User: An arginine in a loop stands out on the largely helical site that this antibody Fv faces in a STAS/SEC14 domain-containing protein from Hymenobacter.

The target is: MLRLLYHSPTLSIEADEYHGWLYANWRHVPGLPAVQGGCAAILDCLQQTGYCRILNDNRLVCSLWAEAAEWVGRTFMPQLDAAGVRHLAWINARSMYGRLSSSQAVAYTERPHTRLFDDYAEAVAWLRAAEGP

The starting Fv is: VH: DVQLQESGPSLVKPSQTLSLTCSVTGDVIKVNRLSWIRKFPGNRLEYMGYVDFDGETAYNPSLKSRISITRDTSKNQYYLDLNSVTTEDTATYYCANVHFQYWGQGTLVTVSA VL: DIVLTQSPATLSVTPGNSVSLSCRASQSVETLLHWYQQKSHESPRLLIKFANLLQSGIPSRFSGSGSGTDFTLSINSVETEDFGMYFCQQTSRKHQTFGGGTKLEIK

Co-folded model of the target and the binder:
Amino acid sequence: MLRLLYHSPTLSIEADEYHGWLYANWRHVPGLPAVQGGCAAILDCLQQTGYCRILNDNRLVCSLWAEAAEWVGRTFMPQLDAAGVRHLAWINARSMYGRLSSSQAVAYTERPHTRLFDDYAEAVAWLRAAEGP
Amino acid sequence: DVQLQESGPSLVKPSQTLSLTCSVTGDVIKVNRLSWIRKFPGNRLEYMGYVDFDGETAYNPSLKSRISITRDTSKNQYYLDLNSVTTEDTATYYCANVHFQYWGQGTLVTVSA
Amino acid sequence: DIVLTQSPATLSVTPGNSVSLSCRASQSVETLLHWYQQKSHESPRLLIKFANLLQSGIPSRFSGSGSGTDFTLSINSVETEDFGMYFCQQTSRKHQTFGGGTKLEIK
């Protein structure tokens, strides 16, 4: 069902072969280099799978990464769009600081279609309703 | 891995429609978006357009009036139709996946009377 | 349309030496710039995506750098198998474009 594609101290990426999307589960994120490294891994996993939907889970993120938010929004989001990603369901960190960072990142771009959620089940339901390959 | 293969006529007369097929075998989900690219004599590459997994298309503005890219998901085939060809459409035609990591071998199409 | 200008048009090099190939965009493409190698009668081969992400199976002597409008493909210690055409491509716009190419040839 879930197949591990990538693992590091800050990020695991699994192919959800039942739903046909990537599940990216982030943990403590010490700064921009860790964000950039994880984002590069996501791009590589998209190449391995051909998936067009991502479930991005920040519930275990407990640090402020605001210095990376502009880079994520202005650089990584366009990279995802160019890689064929259509929908990104983004589960907020439980901390207020992580929520602010996510909101900032999403505000920089219209593509891919991105929605923030507090609840895992709601994120999954939204992503299931999106068409996939 | 996924494999892409172009097929179709090698010779087309001016004013006719050039029709090509890209057949996909292997891990077909990795295509996601199928692009057509052509290489003219003189080694210039031109992006022609794509069709996405949901049928959405985007075309090179210079070709928009003459090009159609379609797909048949039941056959894992993608199609390029280029109407009203001229000798300037002589090129090697390639199909490629969303990440441009898998390309077909290319098929040379000559437009000549 | 975003014009990609590659220079030089032809680069002659003795095997073992290192080279840099330039790609300049008419407008910022951020990091959405990719590099290909194409040998005679072959399909293009993806070398680098997103300016600097080396693709699986590509020798580590290849590297890419740049962002915005100025990009470089570097080849350390060129080998005889590296001769051929090199193209850059941008995907920052719906209409994607390629550079005119640099021919890498033996000196």

How do they meet?

Model: That arginine, target Arg86, forms salt bridges with heavy-chain Asp52 and Glu56, while heavy-chain Phe53 lies against it. Heavy-chain His99 and the light-chain loops meet the target's helices. Numbering runs sequentially along each chain, not by an antibody scheme. All structures and binding effects here are a prediction model's presumably sensible guesses, not measurements.

User: What do heavy-chain N32I and R33Y do together?

Model: N32I with R33Y brings a large predicted loss. In the starting CDR-H1, Asn32 hydrogen-bonds to the backbone of target Gly50, and Arg33 just brushes target Asp81, Ala82 and Gly84. An isoleucine side chain cannot make that bond, which may matter, but the candidate has no reliable placement and either change could be responsible.

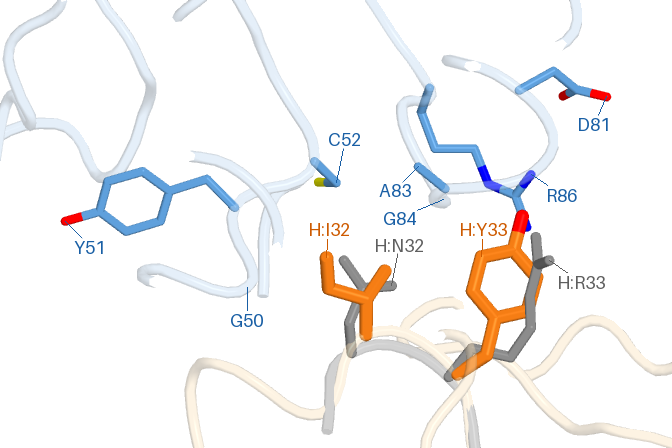
Heavy-chain N32I and R33Y are laid onto the earlier pose, with old side chains gray, new ones orange, and target residues including Gly50, Asp81 and Gly84 blue. Only one of the repeated predictions is pictured each time, with dashes for its possible hydrogen bonds; the text goes by what most predictions agree on, which may be fewer bonds.

User: What about heavy-chain I29Y?

Model: With I29Y, the modelled interaction gets much weaker. Ile29 of CDR-H1 rests against target Tyr51, whereas the new tyrosine cannot be placed with confidence. A broad, rigid ring may be too bulky here.

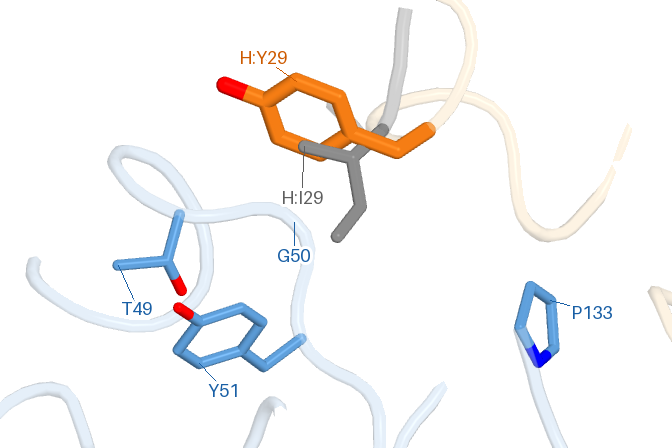
Heavy-chain I29Y is shown with target Thr49, Gly50, Tyr51 and Pro133.

User: And light-chain T91S?

Model: T91S is predicted to be tolerated, without a gain. Threonine and serine in CDR-L3 both only graze target Ala82, so the lost methyl group probably does little. Heavy-chain Ile29 picks up contact with target Pro133, but the starting design remains the running best.

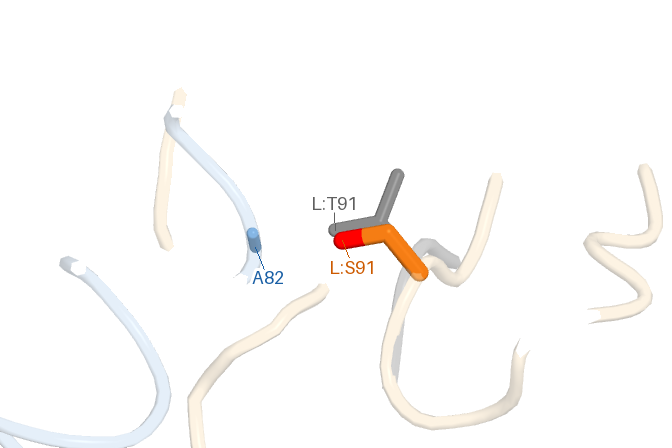
Light-chain T91S appears beside target Ala82.

User: How do light-chain L32E and Q55H fare?

Model: L32E with Q55H comes out far behind in the prediction. Leu32 of CDR-L1 sits against target Pro78, Gln79 and Ala82, and Gln55 of CDR-L2 hydrogen-bonds to target Gln47. The new contacts are uncertain. Burying a charge on that largely nonpolar patch could be costly, as could disturbing the hydrogen bond.

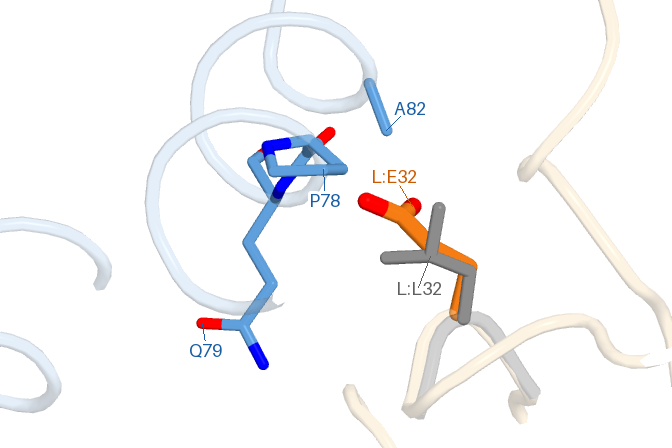
Light-chain L32E is overlaid on the earlier pose near target Pro78, Gln79 and Ala82.

User: What happens with heavy-chain F53L and light-chain T31D?

Model: Predicted affinity decreases sharply with F53L and T31D. Phe53 of CDR-H2 nestles among target Cys52, Arg86, Gly132 and Pro133, while Thr31 of CDR-L1 touches target Thr75 and hydrogen-bonds to Gln79. No dependable pose emerges. Leucine lacks the flat aromatic face and aspartate adds a charge, so either might spoil the fit.

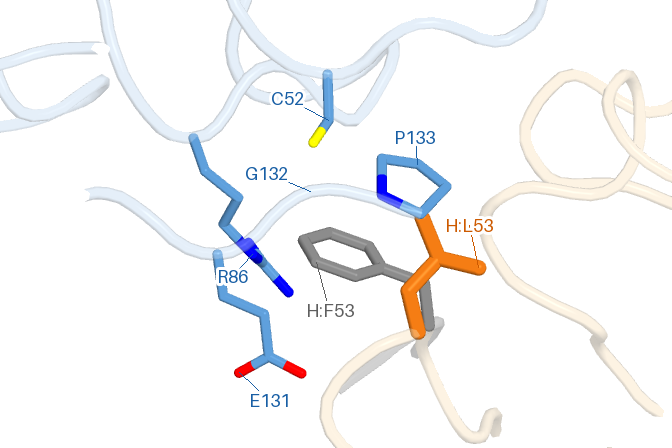
Heavy-chain F53L is laid onto the earlier pose among target Cys52, Arg86, Gly132 and Pro133.

User: What does heavy-chain Q101N do?

Model: Q101N gives a predicted gain and becomes the running best. The CDR-H3 amide shortens by one carbon, yet old and new both only skim target Gln47. Heavy-chain Ile29 gains contact with target Pro133, but that also happens with light-chain T91S without benefit, so the contacts leave this gain unexplained.

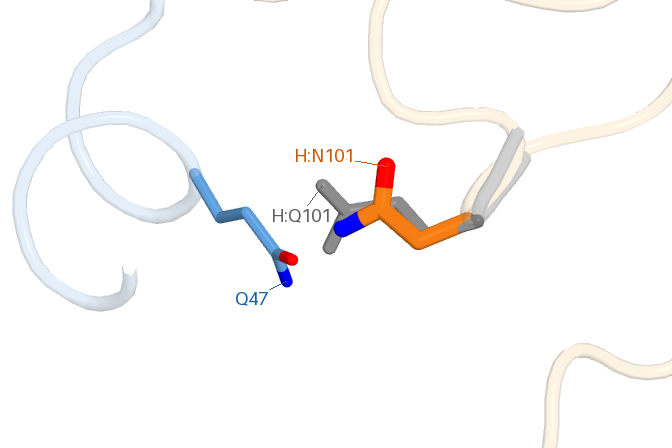
Heavy-chain Q101N is drawn with target Gln47.

User: How about adding heavy-chain F53Y and V98I?

Model: Predicted affinity increases with F53Y and V98I, and both are carried forward. Tyr53 keeps a ring against target Arg86, Gly132 and Pro133, though contact with Cys52 drops away, and heavy-chain Ile29 leaves target Pro133. In CDR-H3, Ile98 brushes target Ala83 and Gly84 as valine does. Slightly larger side chains of similar character may fit better, but the contacts show no clear cause, and neither change is isolated.

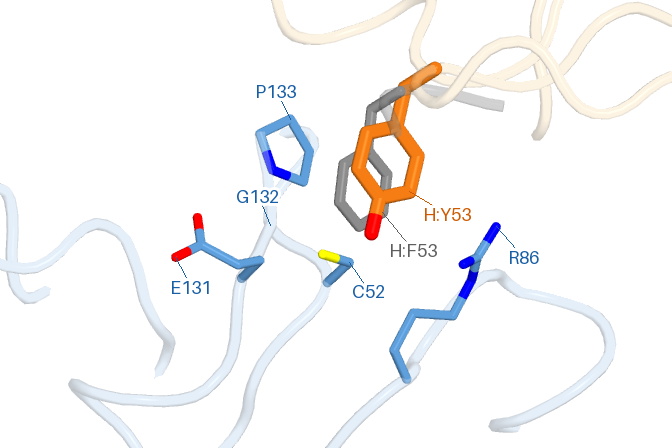
Heavy-chain F53Y appears with target Cys52, Arg86, Glu131, Gly132 and Pro133.

User: And light-chain E30L with T91K?

Model: The modelled interaction gets stronger with E30L and T91K, making this candidate the running best. In CDR-L1, Leu30 settles onto target Pro78, which glutamate hardly reaches. Lys91 turns a glancing contact with target Ala82 into a close one and hydrogen-bonds to its backbone.

Elsewhere, heavy-chain Asn101 closes onto target Gln47, and light-chain framework Lys49 gains a salt bridge to target Asp44 and a hydrogen bond to Gln47. Leucine plausibly suits proline's nonpolar ring, and lysine has the length to reach a backbone carbonyl, but the credit belongs to the pair.

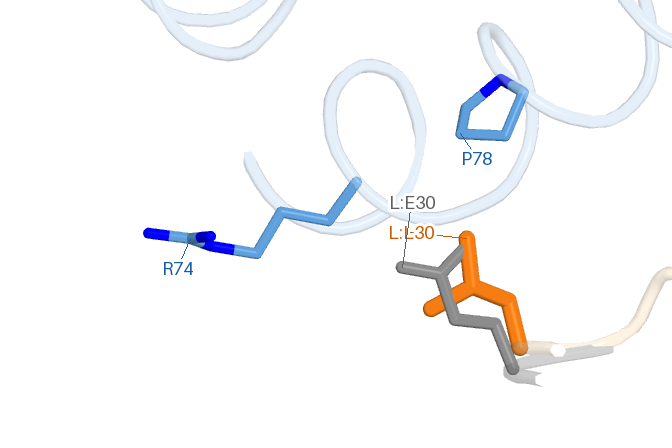
Light-chain E30L is shown near target Arg74 and Pro78.

User: What comes of heavy-chain D52E and light-chain L53I?

Model: D52E with L53I comes out about level in the prediction, and neither is kept. Glu52 of CDR-H2 preserves the salt bridge to target Arg86, and Ile53 of CDR-L2 covers target Ala40 as leucine does. Each retains its chemistry, which may be enough, although heavy-chain Ile29 slips off target Tyr51.

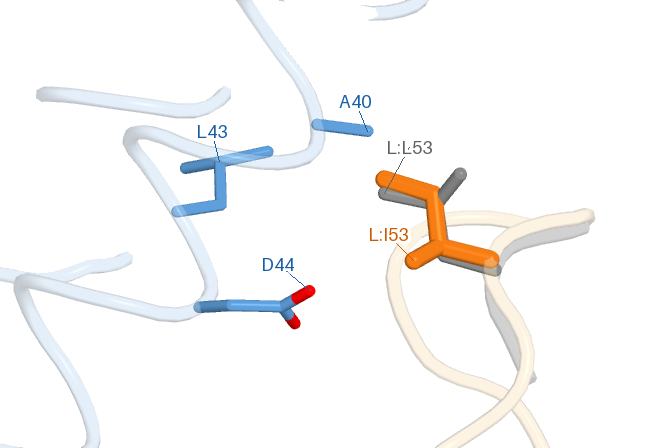
Light-chain L53I is drawn with target Ala40, Leu43 and Asp44.

User: What about heavy-chain D52Y and light-chain L32H?

Model: D52Y with L32H is predicted to be very damaging. Tyrosine removes a charge that pairs with target Arg86, and histidine puts a polar ring where leucine meets target Pro78, Gln79 and Ala82. Either could explain the loss, and the new arrangement is too uncertain to interpret.

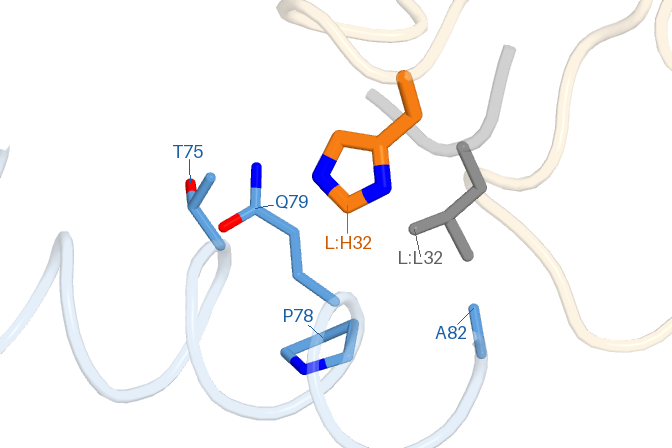
Light-chain L32H appears with target Thr75, Pro78, Gln79 and Ala82.

User: How do heavy-chain H99N and light-chain F50L compare with the running best?

Model: H99N and F50L together fall far behind in the prediction. His99 of CDR-H3 hydrogen-bonds to the backbone of target Leu46 and presses against Leu46, Gln47 and Ala83. Phe50 of CDR-L2 lies across target Leu43 and Gln79. Each ring spans two helical stretches, which smaller side chains may fail to do, though there is no trustworthy pose to confirm it.

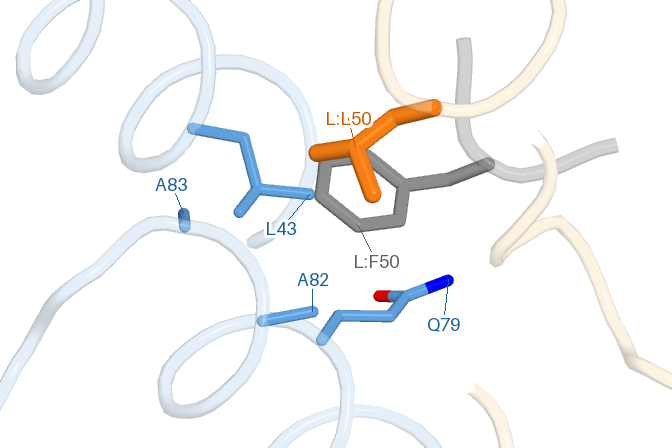
Light-chain F50L is shown with target Leu43, Gln79, Ala82 and Ala83.

User: And light-chain L32R with F50L?

Model: L32R with F50L produces a large predicted loss. The original leucine and phenylalanine both touch target Gln79, and their replacements cannot be reliably positioned. Every charged or polar substitute for light-chain Leu32 accompanies a steep drop, suggesting a nonpolar preference. Each comes with another change, however, and so does F50L.

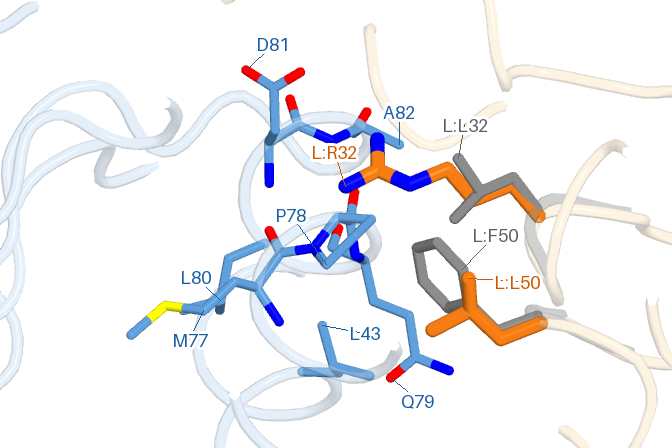
Light-chain L32R and F50L are overlaid on the earlier pose near target Leu43, Pro78, Gln79 and Ala82.

User: What does heavy-chain I29T do?

Model: I29T leaves predicted affinity about the same and is not adopted. Threonine gives up the contact with target Tyr51 and only grazes Thr49, while heavy-chain Asn32 gains contact with target Pro133. Touching Tyr51 therefore seems dispensable, which supports bulk as the trouble with I29Y.

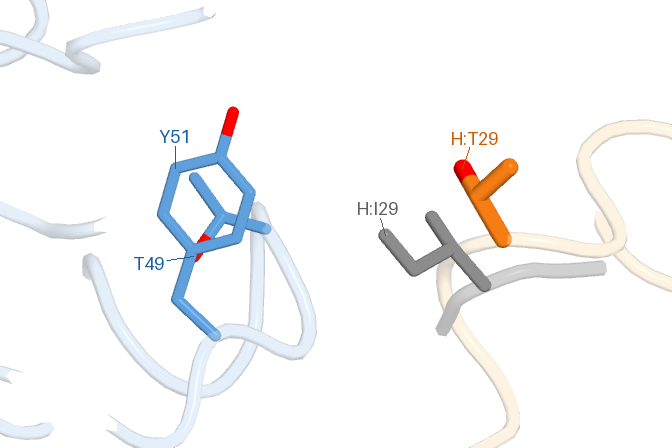
Heavy-chain I29T appears beside target Thr49 and Tyr51.

User: What about heavy-chain D52E alone?

Model: D52E is predicted to be tolerated, and the running best stands. The salt bridge to target Arg86 persists, while heavy-chain Ile29 again parts from target Tyr51. The flexible arginine apparently accommodates an acid of either length.

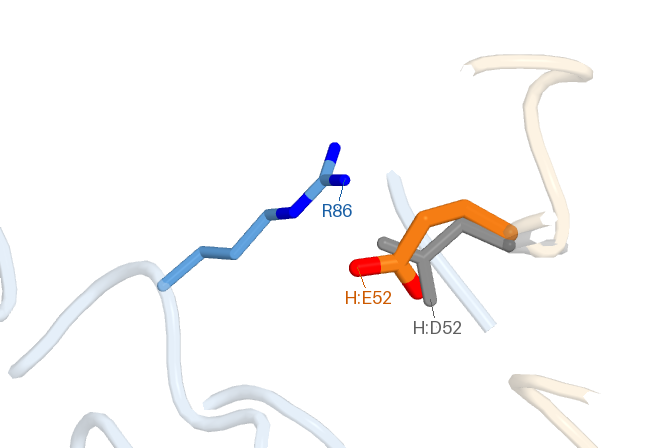
Heavy-chain D52E is drawn with target Arg86.

User: How do heavy-chain I29K and I98V fare?

Model: I29K with I98V yields no clear predicted gain or loss, so neither is kept. Lys29 leaves target Tyr51 and skims Thr49, and heavy-chain Asn32 gains contact with target Pro133. Ile98 sits against target Ala83 in the running best, whereas valine only brushes Ala82, Ala83 and Gly84. This hints that the larger residue is not essential at position 98, although the two changes could offset each other.

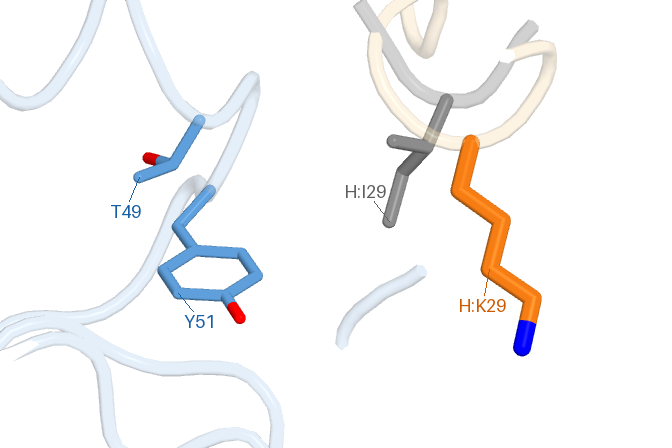
Heavy-chain I29K is shown near target Thr49 and Tyr51.

User: Which design is best overall?

Model: The one carrying heavy-chain F53Y, V98I and Q101N with light-chain E30L and T91K comes out far ahead of the start in the prediction, with a confidently modelled interface.

Its sequence is: VH: DVQLQESGPSLVKPSQTLSLTCSVTGDVIKVNRLSWIRKFPGNRLEYMGYVDYDGETAYNPSLKSRISITRDTSKNQYYLDLNSVTTEDTATYYCANIHFNYWGQGTLVTVSA VL: DIVLTQSPATLSVTPGNSVSLSCRASQSVLTLLHWYQQKSHESPRLLIKFANLLQSGIPSRFSGSGSGTDFTLSINSVETEDFGMYFCQQKSRKHQTFGGGTKLEIK

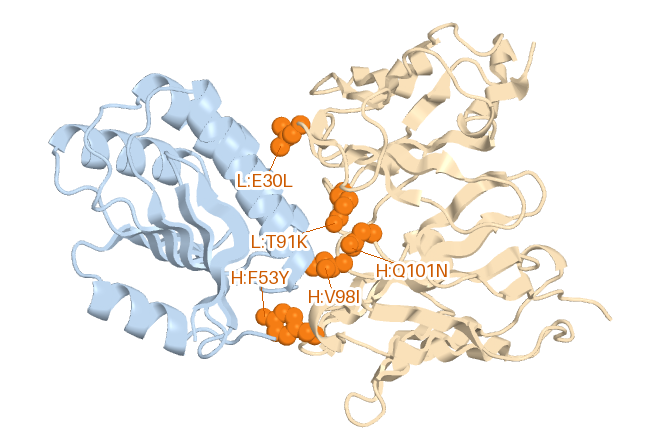
The whole final complex shows the target in pale blue and the binder in pale orange, with side chains that differ from the start as orange spheres.

User: What does this target want from a binder?

Model: Around target Arg86, the predictions favor acids and an aromatic ring. In the best design, heavy-chain Asp52 and Asp54 form salt bridges with it, while Tyr53 lies against it and hydrogen-bonds to both it and the backbone of target Glu131.

Along the helices, they favor nonpolar cover from light-chain Leu30, Leu32 and Phe50 over target Leu43, Pro78, Gln79 and Ala82. Polar side chains complete the fit: heavy-chain Asn32 and His99 and light-chain Lys91 bond to the target's backbone, while light-chain Lys49 and Gln55 engage the target's Asp44 and Gln47 patch. Asparagine is preferred to glutamine at heavy-chain position 101.

The predictions argue against tyrosine at heavy-chain position 29, which accepts threonine or lysine. Less certainly, because those changes come in pairs, they disfavor polar or charged residues at light-chain position 32, removing heavy-chain Asn32 or the acid at heavy-chain position 52, and losing the rings at heavy-chain positions 53 and 99 or light-chain position 50.